# Editing a nanobody against an Austwickia transcriptional regulator

Target, a transcriptional regulator from Austwickia (possibly one domain of it): MEEFNKLIHSPIRLKILALLAGTNQTTHAHLQEVLGISPQHLSKQLKLLSDKGLIVTFKARKEGGSETVVFATPRGLSEFKKHRATLLHILNSLDKSPR

Starting nanobody, numbered sequentially along the chain: QVQLQESGGGLVQPGGSLRLSCAASGSISGNNVPGWYRQAPGKQREPVAISNGVTFIWYAEPVKGRFTISRDNAQNKVYLQMNSLKPEDTAVYYCWLLNAYTGRQSWGQGTQVTVSS

Modelled complex:
Amino acid sequence: MEEFNKLIHSPIRLKILALLAGTNQTTHAHLQEVLGISPQHLSKQLKLLSDKGLIVTFKARKEGGSETVVFATPRGLSEFKKHRATLLHILNSLDKSPR
Amino acid sequence: QVQLQESGGGLVQPGGSLRLSCAASGSISGNNVPGWYRQAPGKQREPVAISNGVTFIWYAEPVKGRFTISRDNAQNKVYLQMNSLKPEDTAVYYCWLLNAYTGRQSWGQGTQVTVSS
């Protein structure tokens, strides 16, 4: 399995989808904190994912203002799982080196 | 393009219940993500409940524990059960469908829900 999903195989986008695979949702603010990138940079990354239908973002009200919720779609979870399987296959092949 | 039509809105007293239905002209399953939005007078449209596949359902904080989204994939219908209704739930409620494959969103025309004594 040498096929990589170039959209998902990015340091930032991979971490976004990996987090969402475990929780299904997060917030723009939480992702900024975890990824340590500017709001503008994160918004560009999220747009790349949403334009391919891998995530949904929407504004929701909260105490003191609003927040942007980030939500994995069924397609986003499926594509991430395929990519994860490809990565694990590659790593397992390397681990079987004879000694 | 999937067309959506809501029904079941109306006038209800505080503490009452109401069930909204949304009929879709096409599939609401597979890579599709159905949900409900609402718009109160003078406010922006906001999400209320979103059904992300079979695993995860998102609810806005003000409605958690009171509202339940459900679906009938065979009949292409989406439902919103609204319990313990409050005056602040008064809004036009919109059925919403995201096609995760294309990113296209579809909206119903809305149904009025009014919670008043």

All structures and binding changes described here were predicted by computer, and none was measured.

## Design 1

Gly30Asn + Ile50Tyr + Tyr101Thr lowered predicted affinity relative to the starting nanobody. The edits touched the binder's CDR1, CDR2 and CDR3 loops, respectively. Neither sequence could be placed reliably on the target, so contacts could not explain the loss. The start remained the current lead.

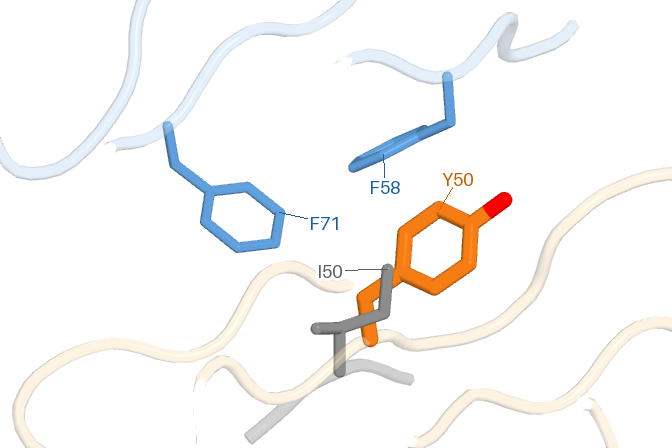
Ile50Tyr near target Phe58 and Phe71, with the old side chain in gray, the new one in orange and target residues in blue. Each close-up shows one of several predicted models, with close polar atoms joined by dashes; the text goes by what most predictions agree on, which may be fewer bonds.

## Design 2

The calculation disfavored Ile50Trp + Phe56Val + Trp58Gln. These edits added bulk at one CDR2 position and removed aromatic rings from two others. With the binding mode still uncertain, no single edit could be blamed.

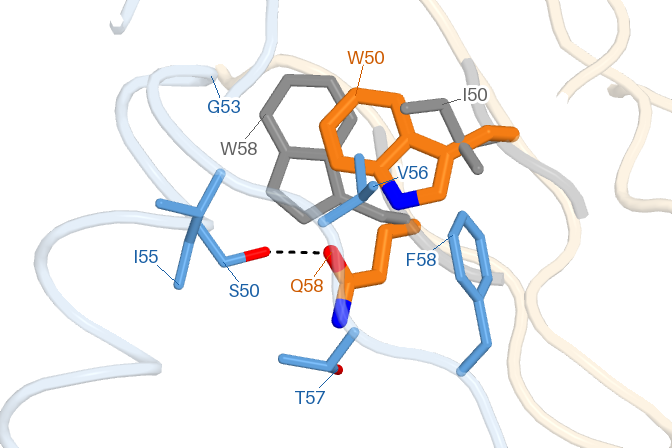
Trp58Gln and Ile50Trp near target Val56, Thr57 and Phe58, with the old binder overlaid on the new pose.

## Design 3

Phe56Leu left predicted binding essentially unchanged. Leucine kept this CDR2 position hydrophobic without the ring, but no dependable pose emerged, and the start stayed in place.

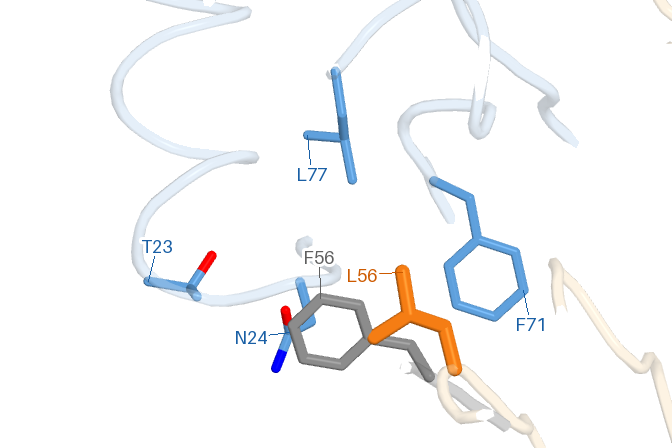
Phe56Leu beside target Thr23, Asn24, Phe71 and Leu77.

## Design 4

Trp58Leu + Leu98Gln was expected to hurt binding. The pair reduced hydrophobic surface in both CDR2 and CDR3, though the model was too uncertain to show whether either side chain had met the target.

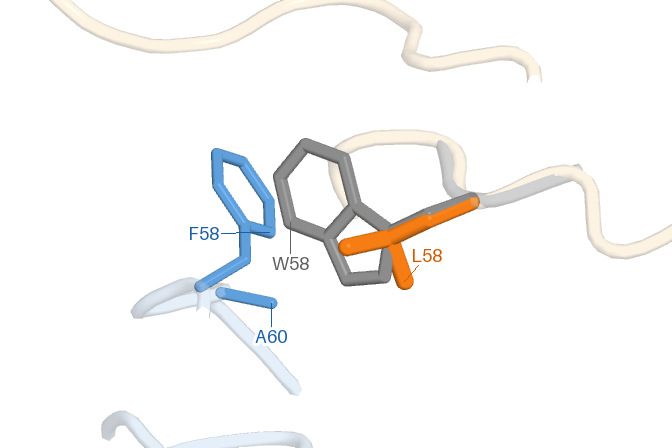
Trp58Leu near target Phe58 and Ala60, with the old binder superimposed on the new pose.

## Design 5

Phe56Ser + Trp58Ile + Ala100Ser made little predicted difference and was not kept. Two CDR2 aromatics disappeared and CDR3 gained a hydroxyl. Since neither design docked convincingly, the tie said little about those rings' value in a formed interface.

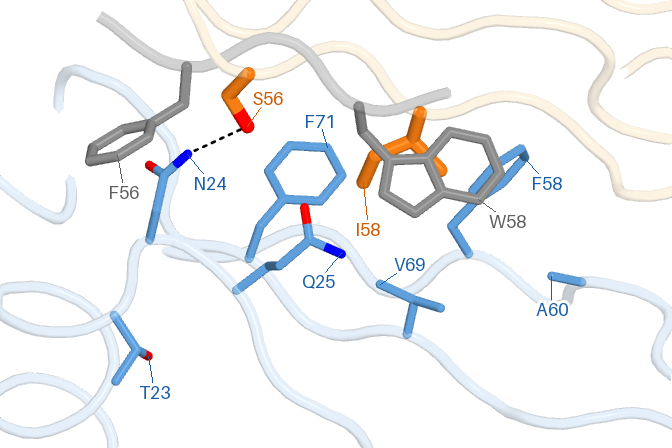
Trp58Ile and Phe56Ser near target Asn24, Gln25, Phe58, Val69 and Phe71.

## Design 6

Val33Trp + Asn52Leu + Tyr101Trp gave a predicted loss. Each CDR received a larger or more hydrophobic side chain, yet the binder's placement stayed unresolved, leaving the cause unclear.

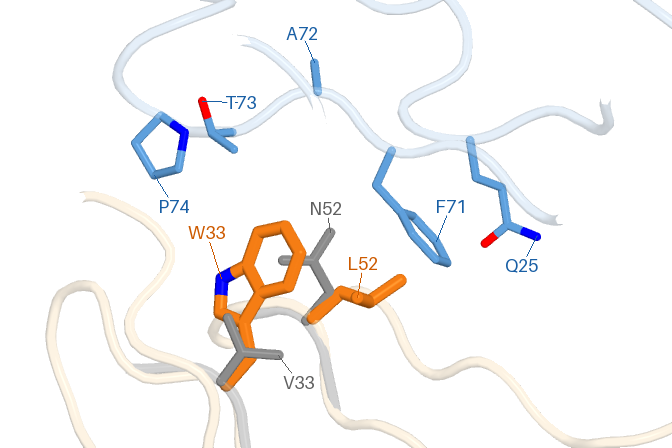
Val33Trp and Asn52Leu near target Phe71, Ala72, Thr73 and Pro74, with the old binder overlaid on the new pose.

## Design 7

With Ile50Leu + Leu98Gly + Tyr101Trp, predicted binding was weaker. Glycine removed a CDR3 side chain and may have loosened the loop, but there were no trustworthy contacts to support that explanation.

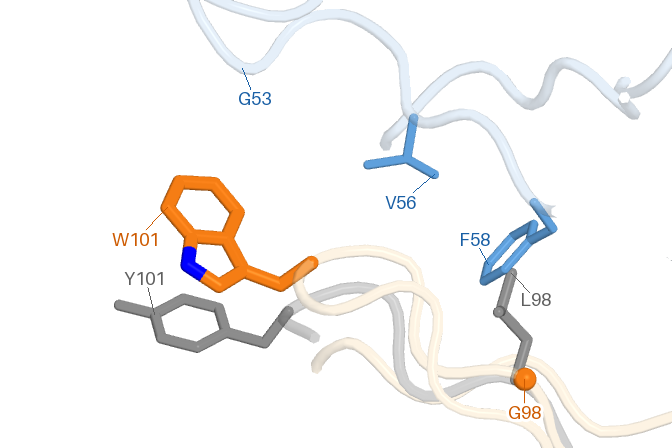
Tyr101Trp and Leu98Gly near target Gly53, Val56 and Phe58, with the old binder superimposed on the new pose.

## Design 8

Ile50Leu + Ala100Pro raised predicted affinity and became the current lead. The binder now had a well-defined pose. In CDR2, Leu50 rested against the target's strand residues Phe58 and Phe71. In CDR3, Pro100 nestled against target Gly53, Thr73 and Arg75, and its backbone formed a hydrogen bond to Arg75.

Proline restricts backbone motion, so it may have held the loop in a suitable shape, although the two edits were not tested separately.

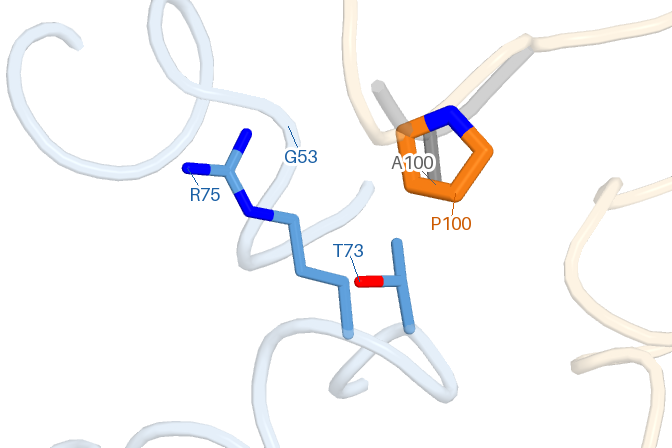
Ala100Pro beside target Gly53, Thr73 and Arg75.

## Design 9

Asn31Asp was favored by the calculation and carried forward. This CDR1 residue only grazed target Pro74, both before and after, so its contacts did not explain the gain. The new negative charge might have complemented target Arg75 from a distance, but no salt bridge appeared.

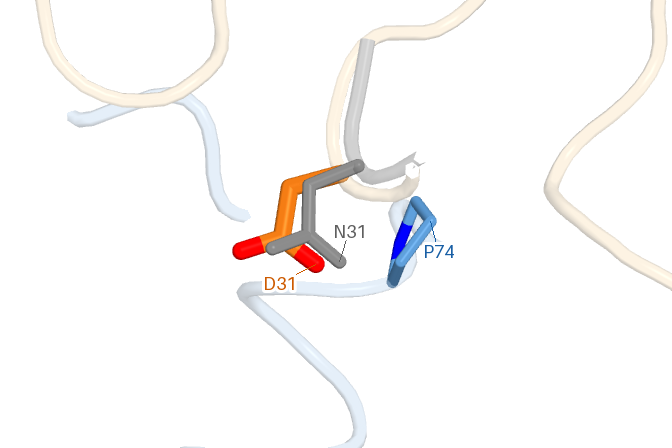
Asn31Asp near target Pro74.

## Design 10

Pro34Val + Leu50Ile + Gly103Val produced a large predicted gain, and all three edits entered the current lead. Binder Gly103 in CDR3 had made no lasting contact, whereas Val103 lay against Asp51 and Lys52 on a target helix. Even charged residues offer carbon atoms for a valine to cover.

The restored Ile50 met target Phe58 and Phe71 just as leucine had. Position 34 in CDR1 made no consistent contact either way, though replacing proline could have relaxed its backbone. The new valine contact was a plausible contributor, but was not isolated.

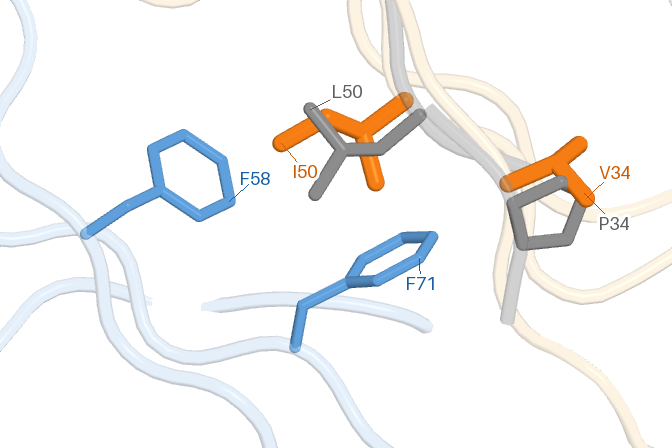
Leu50Ile and Pro34Val, shown with target Phe58 and Phe71.

## Design 11

Predicted affinity was much lower with Phe56Lys + Tyr101Phe + Val103Ala. Binder Lys56 still touched target Asn24 and Phe71, but put a charge where a ring had adjoined another ring. Ala103 only brushed target Ser50 and Asp51, giving up valine's closer fit against Asp51 and Lys52. Either change could have been costly.

Binder Phe101 kept the contact with target Arg75. Elsewhere, binder Leu98 closed on target Val56, while Asp31 lost touch with target Pro74.

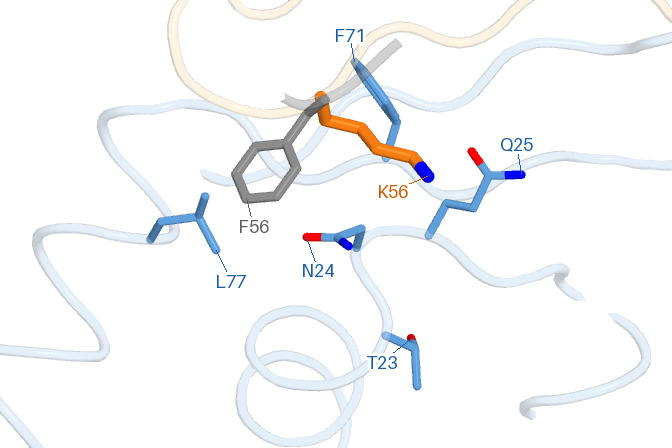
Phe56Lys among target Thr23, Asn24, Gln25, Phe71 and Leu77.

## Design 12

Asn52Asp + Ile57Val + Trp58Tyr, all in CDR2, weakened predicted binding. Binder Asn52 had contacted target Phe71 and Pro74 and hydrogen-bonded to the backbone of Ala72. Aspartate retained only Pro74, plausibly because it cannot donate a hydrogen bond to a backbone carbonyl.

The smaller Tyr58 kept target Phe58 and Ala60 but lost Val69. Binder position 57 traded a faint contact with target Phe71 for one with Gln25. Binder Val33 gained contact with Phe71, evidently without making up the difference.

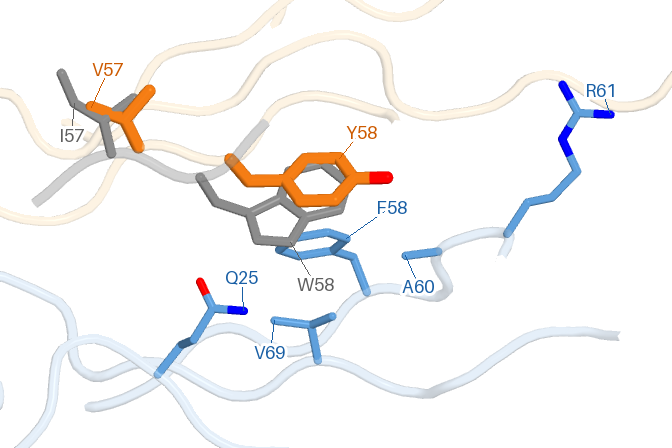
Trp58Tyr and Ile57Val near target Gln25, Phe58, Ala60, Arg61 and Val69.

## Design 13

Gly30Ser + Leu98Phe + Tyr101Trp strengthened predicted binding and became the current lead. In CDR3, Leu98 had only skimmed target Val56 and Thr73, whereas Phe98 pressed against both and also reached Gly53. A broad ring may suit the space left by glycine's missing side chain.

Binder Trp101 lay against target Arg75 as tyrosine had, and position 30 stayed at the fringe of Pro74. Phe98 was the clearest structural change, though the gain belonged to the whole set.

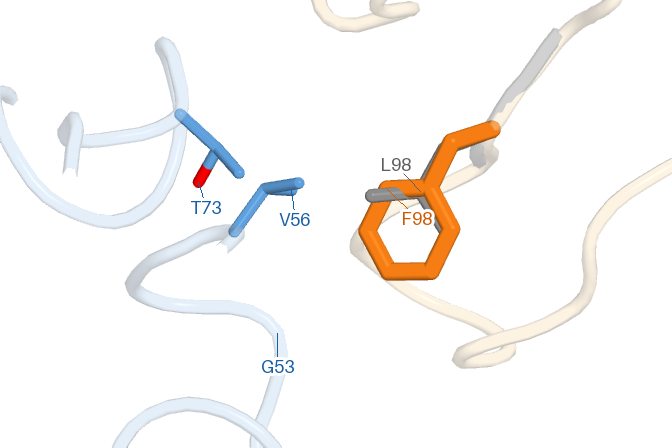
Leu98Phe beside target Gly53, Val56 and Thr73.

## Design 14

Val54Met + Ile57Val + Trp101Tyr was about neutral in the calculation, so the current lead stood. In CDR2, position 54 lost its contact with target Pro74, and position 57 its slight one with Gln25. Meanwhile, binder Pro47 gained target Lys59 and binder Trp58 gained Phe71, perhaps compensating. Tyr101 still met target Arg75, suggesting that either ring could accompany the arginine.

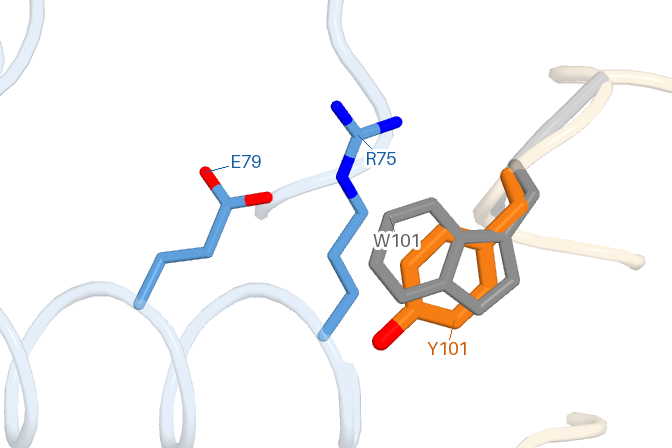
Trp101Tyr near target Arg75 and Glu79.

## Design 15

Asn52Asp + Trp96Phe + Pro100Arg brought a large predicted loss. The binder no longer held a credible pose. The edits replaced both Asn52, which had bonded to target Ala72, and Pro100, which had fitted against Gly53, Thr73 and Arg75. Binder Trp96 in CDR3 had only lightly touched target Val56.

Arginine at position 100 could have freed the loop and repelled target Arg75, but its effect could not be separated from the others.

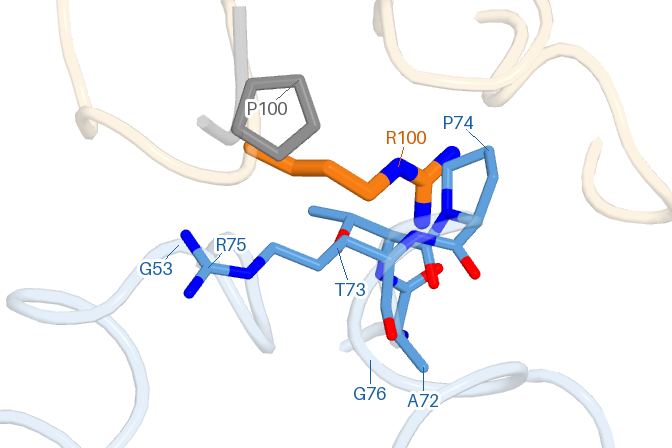
Pro100Arg near target Gly53, Thr73, Pro74 and Arg75, with the variant overlaid on the earlier design's pose.

## Design 16

Ser30Lys + Pro100His + Trp101Phe was disfavored by the calculation. Binder His100 touched target Thr73, Pro74 and Arg75 but lost Gly53. A hydrogen bond to Arg75's backbone replaced the one made by proline's own backbone. Proline's compact, rigid shape may have mattered more than simply having a bond there.

Binder Phe101 stayed against target Arg75 with a smaller ring, and Lys30 remained marginal to Pro74.

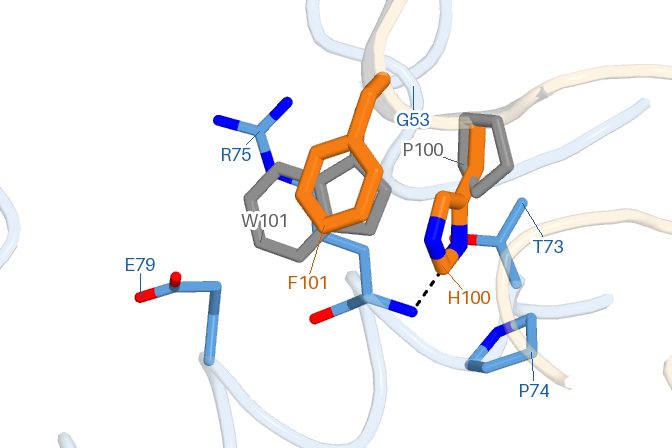
Pro100His and Trp101Phe near target Gly53, Thr73, Pro74, Arg75 and Glu79.

## Design 17

Predicted affinity hardly moved with Ser30Ala, and serine was retained. Both CDR1 residues made only glancing contact with target Pro74. This single edit suggested that the hydroxyl contributed little.

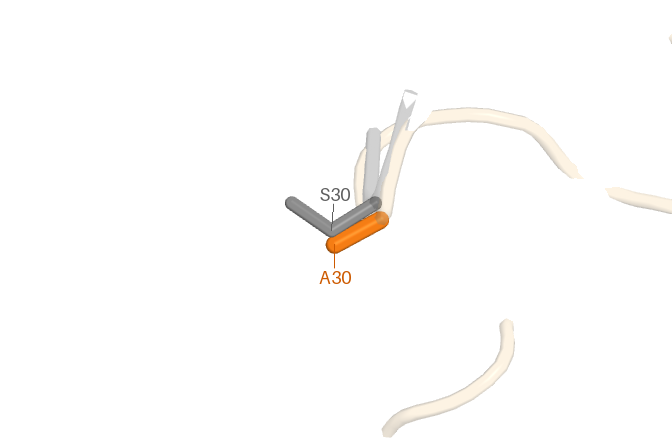
Ser30Ala, with no target residue close enough to be drawn.

## Design 18

Val54Pro + Thr55Leu + Asn99Asp gave neither a clear predicted gain nor a loss and was set aside. Binder Pro54 let go of target Pro74, and Leu55 only brushed Asn24 and Leu77, where threonine had sat against Asn24. Position 99 in CDR3 had no persistent partner either way. Binder Pro47 picked up target Lys59. This edge of CDR2 appeared tolerant of change.

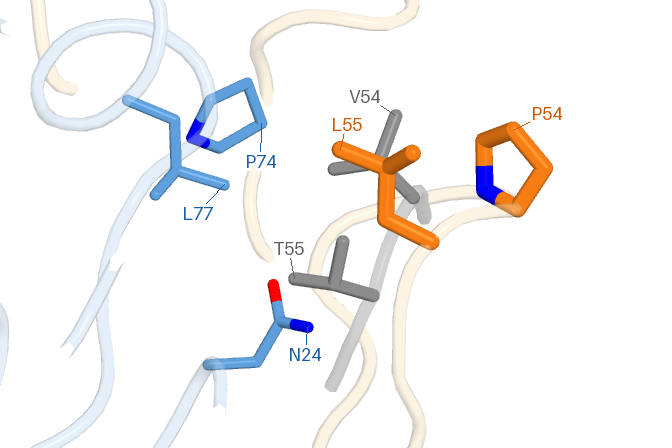
Thr55Leu and Val54Pro near target Asn24, Pro74 and Leu77.

## Design 19

Val33Ile + Asn52Ser + Phe98Trp was expected to hurt binding. Binder Val33 had lain against target Phe71 and Thr73, but isoleucine only grazed Pro74. Ser52 also kept just a faint contact with Pro74, losing Phe71 and the bond to Ala72, perhaps because it was too short. Trp98 retained target Gly53, Val56 and Thr73, so the losses around Phe71 offered the likelier explanation.

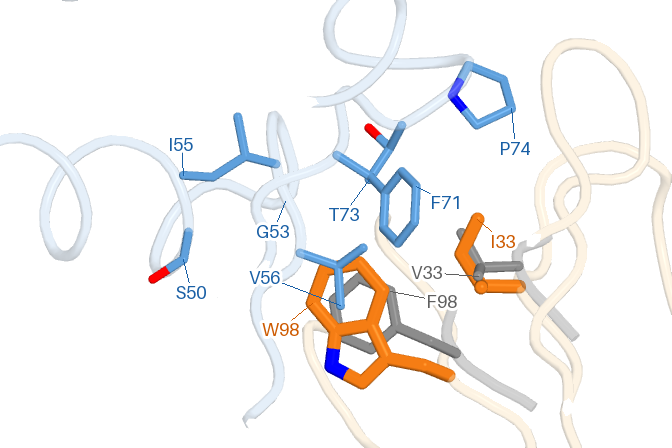
Phe98Trp and Val33Ile near target Gly53, Val56, Phe71, Thr73 and Pro74.

## What the predictions favor for this target

Design 13 was the best overall, with a confidently modelled interface and much stronger predicted binding than the start. It carried Gly30Ser + Asn31Asp + Pro34Val + Leu98Phe + Ala100Pro + Tyr101Trp + Gly103Val.

Final sequence: QVQLQESGGGLVQPGGSLRLSCAASGSISSDNVVGWYRQAPGKQREPVAISNGVTFIWYAEPVKGRFTISRDNAQNKVYLQMNSLKPEDTAVYYCWLFNPWTVRQSWGQGTQVTVSS

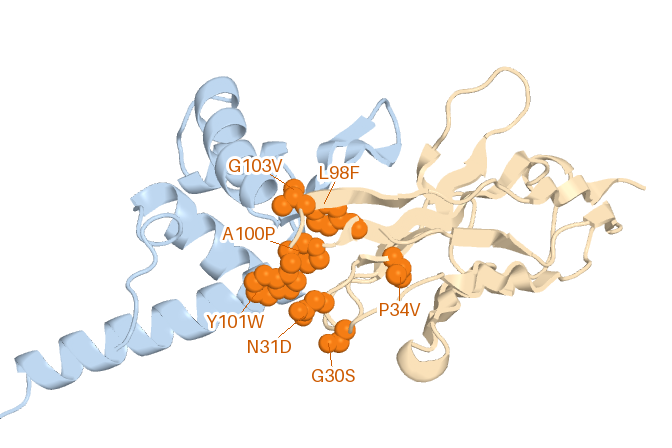
The whole final complex, with the target in pale blue, the binder in pale orange and side chains that differ from the start as orange spheres.

The predictions favored hydrophobic cover for the target's strand surface around Phe58 and Phe71. Binder Val33, Ile50, Phe56 and Trp58 supplied it, alongside framework Pro47. Asn52 added a hydrogen bond to target Ala72's backbone, and the unedited framework Glu46 formed a salt bridge with target Arg61.

In CDR3, they favored Phe98 over target Gly53, Val56 and Thr73, a rigid Pro100 and an aromatic residue at 101 beside Arg75, and Val103 against Asp51 and Lys52. In CDR1, Asp31 was preferred to asparagine and Val34 accompanied a large predicted gain, both without a clear contact explanation. Binder positions 30, 54, 55 and 99 appeared more forgiving.

The calculations argued against replacing binder Asn52 or Pro100, putting lysine at 56, enlarging Val33 or shrinking Val103. Those warnings came from combined edits, so each individual penalty remained an inference.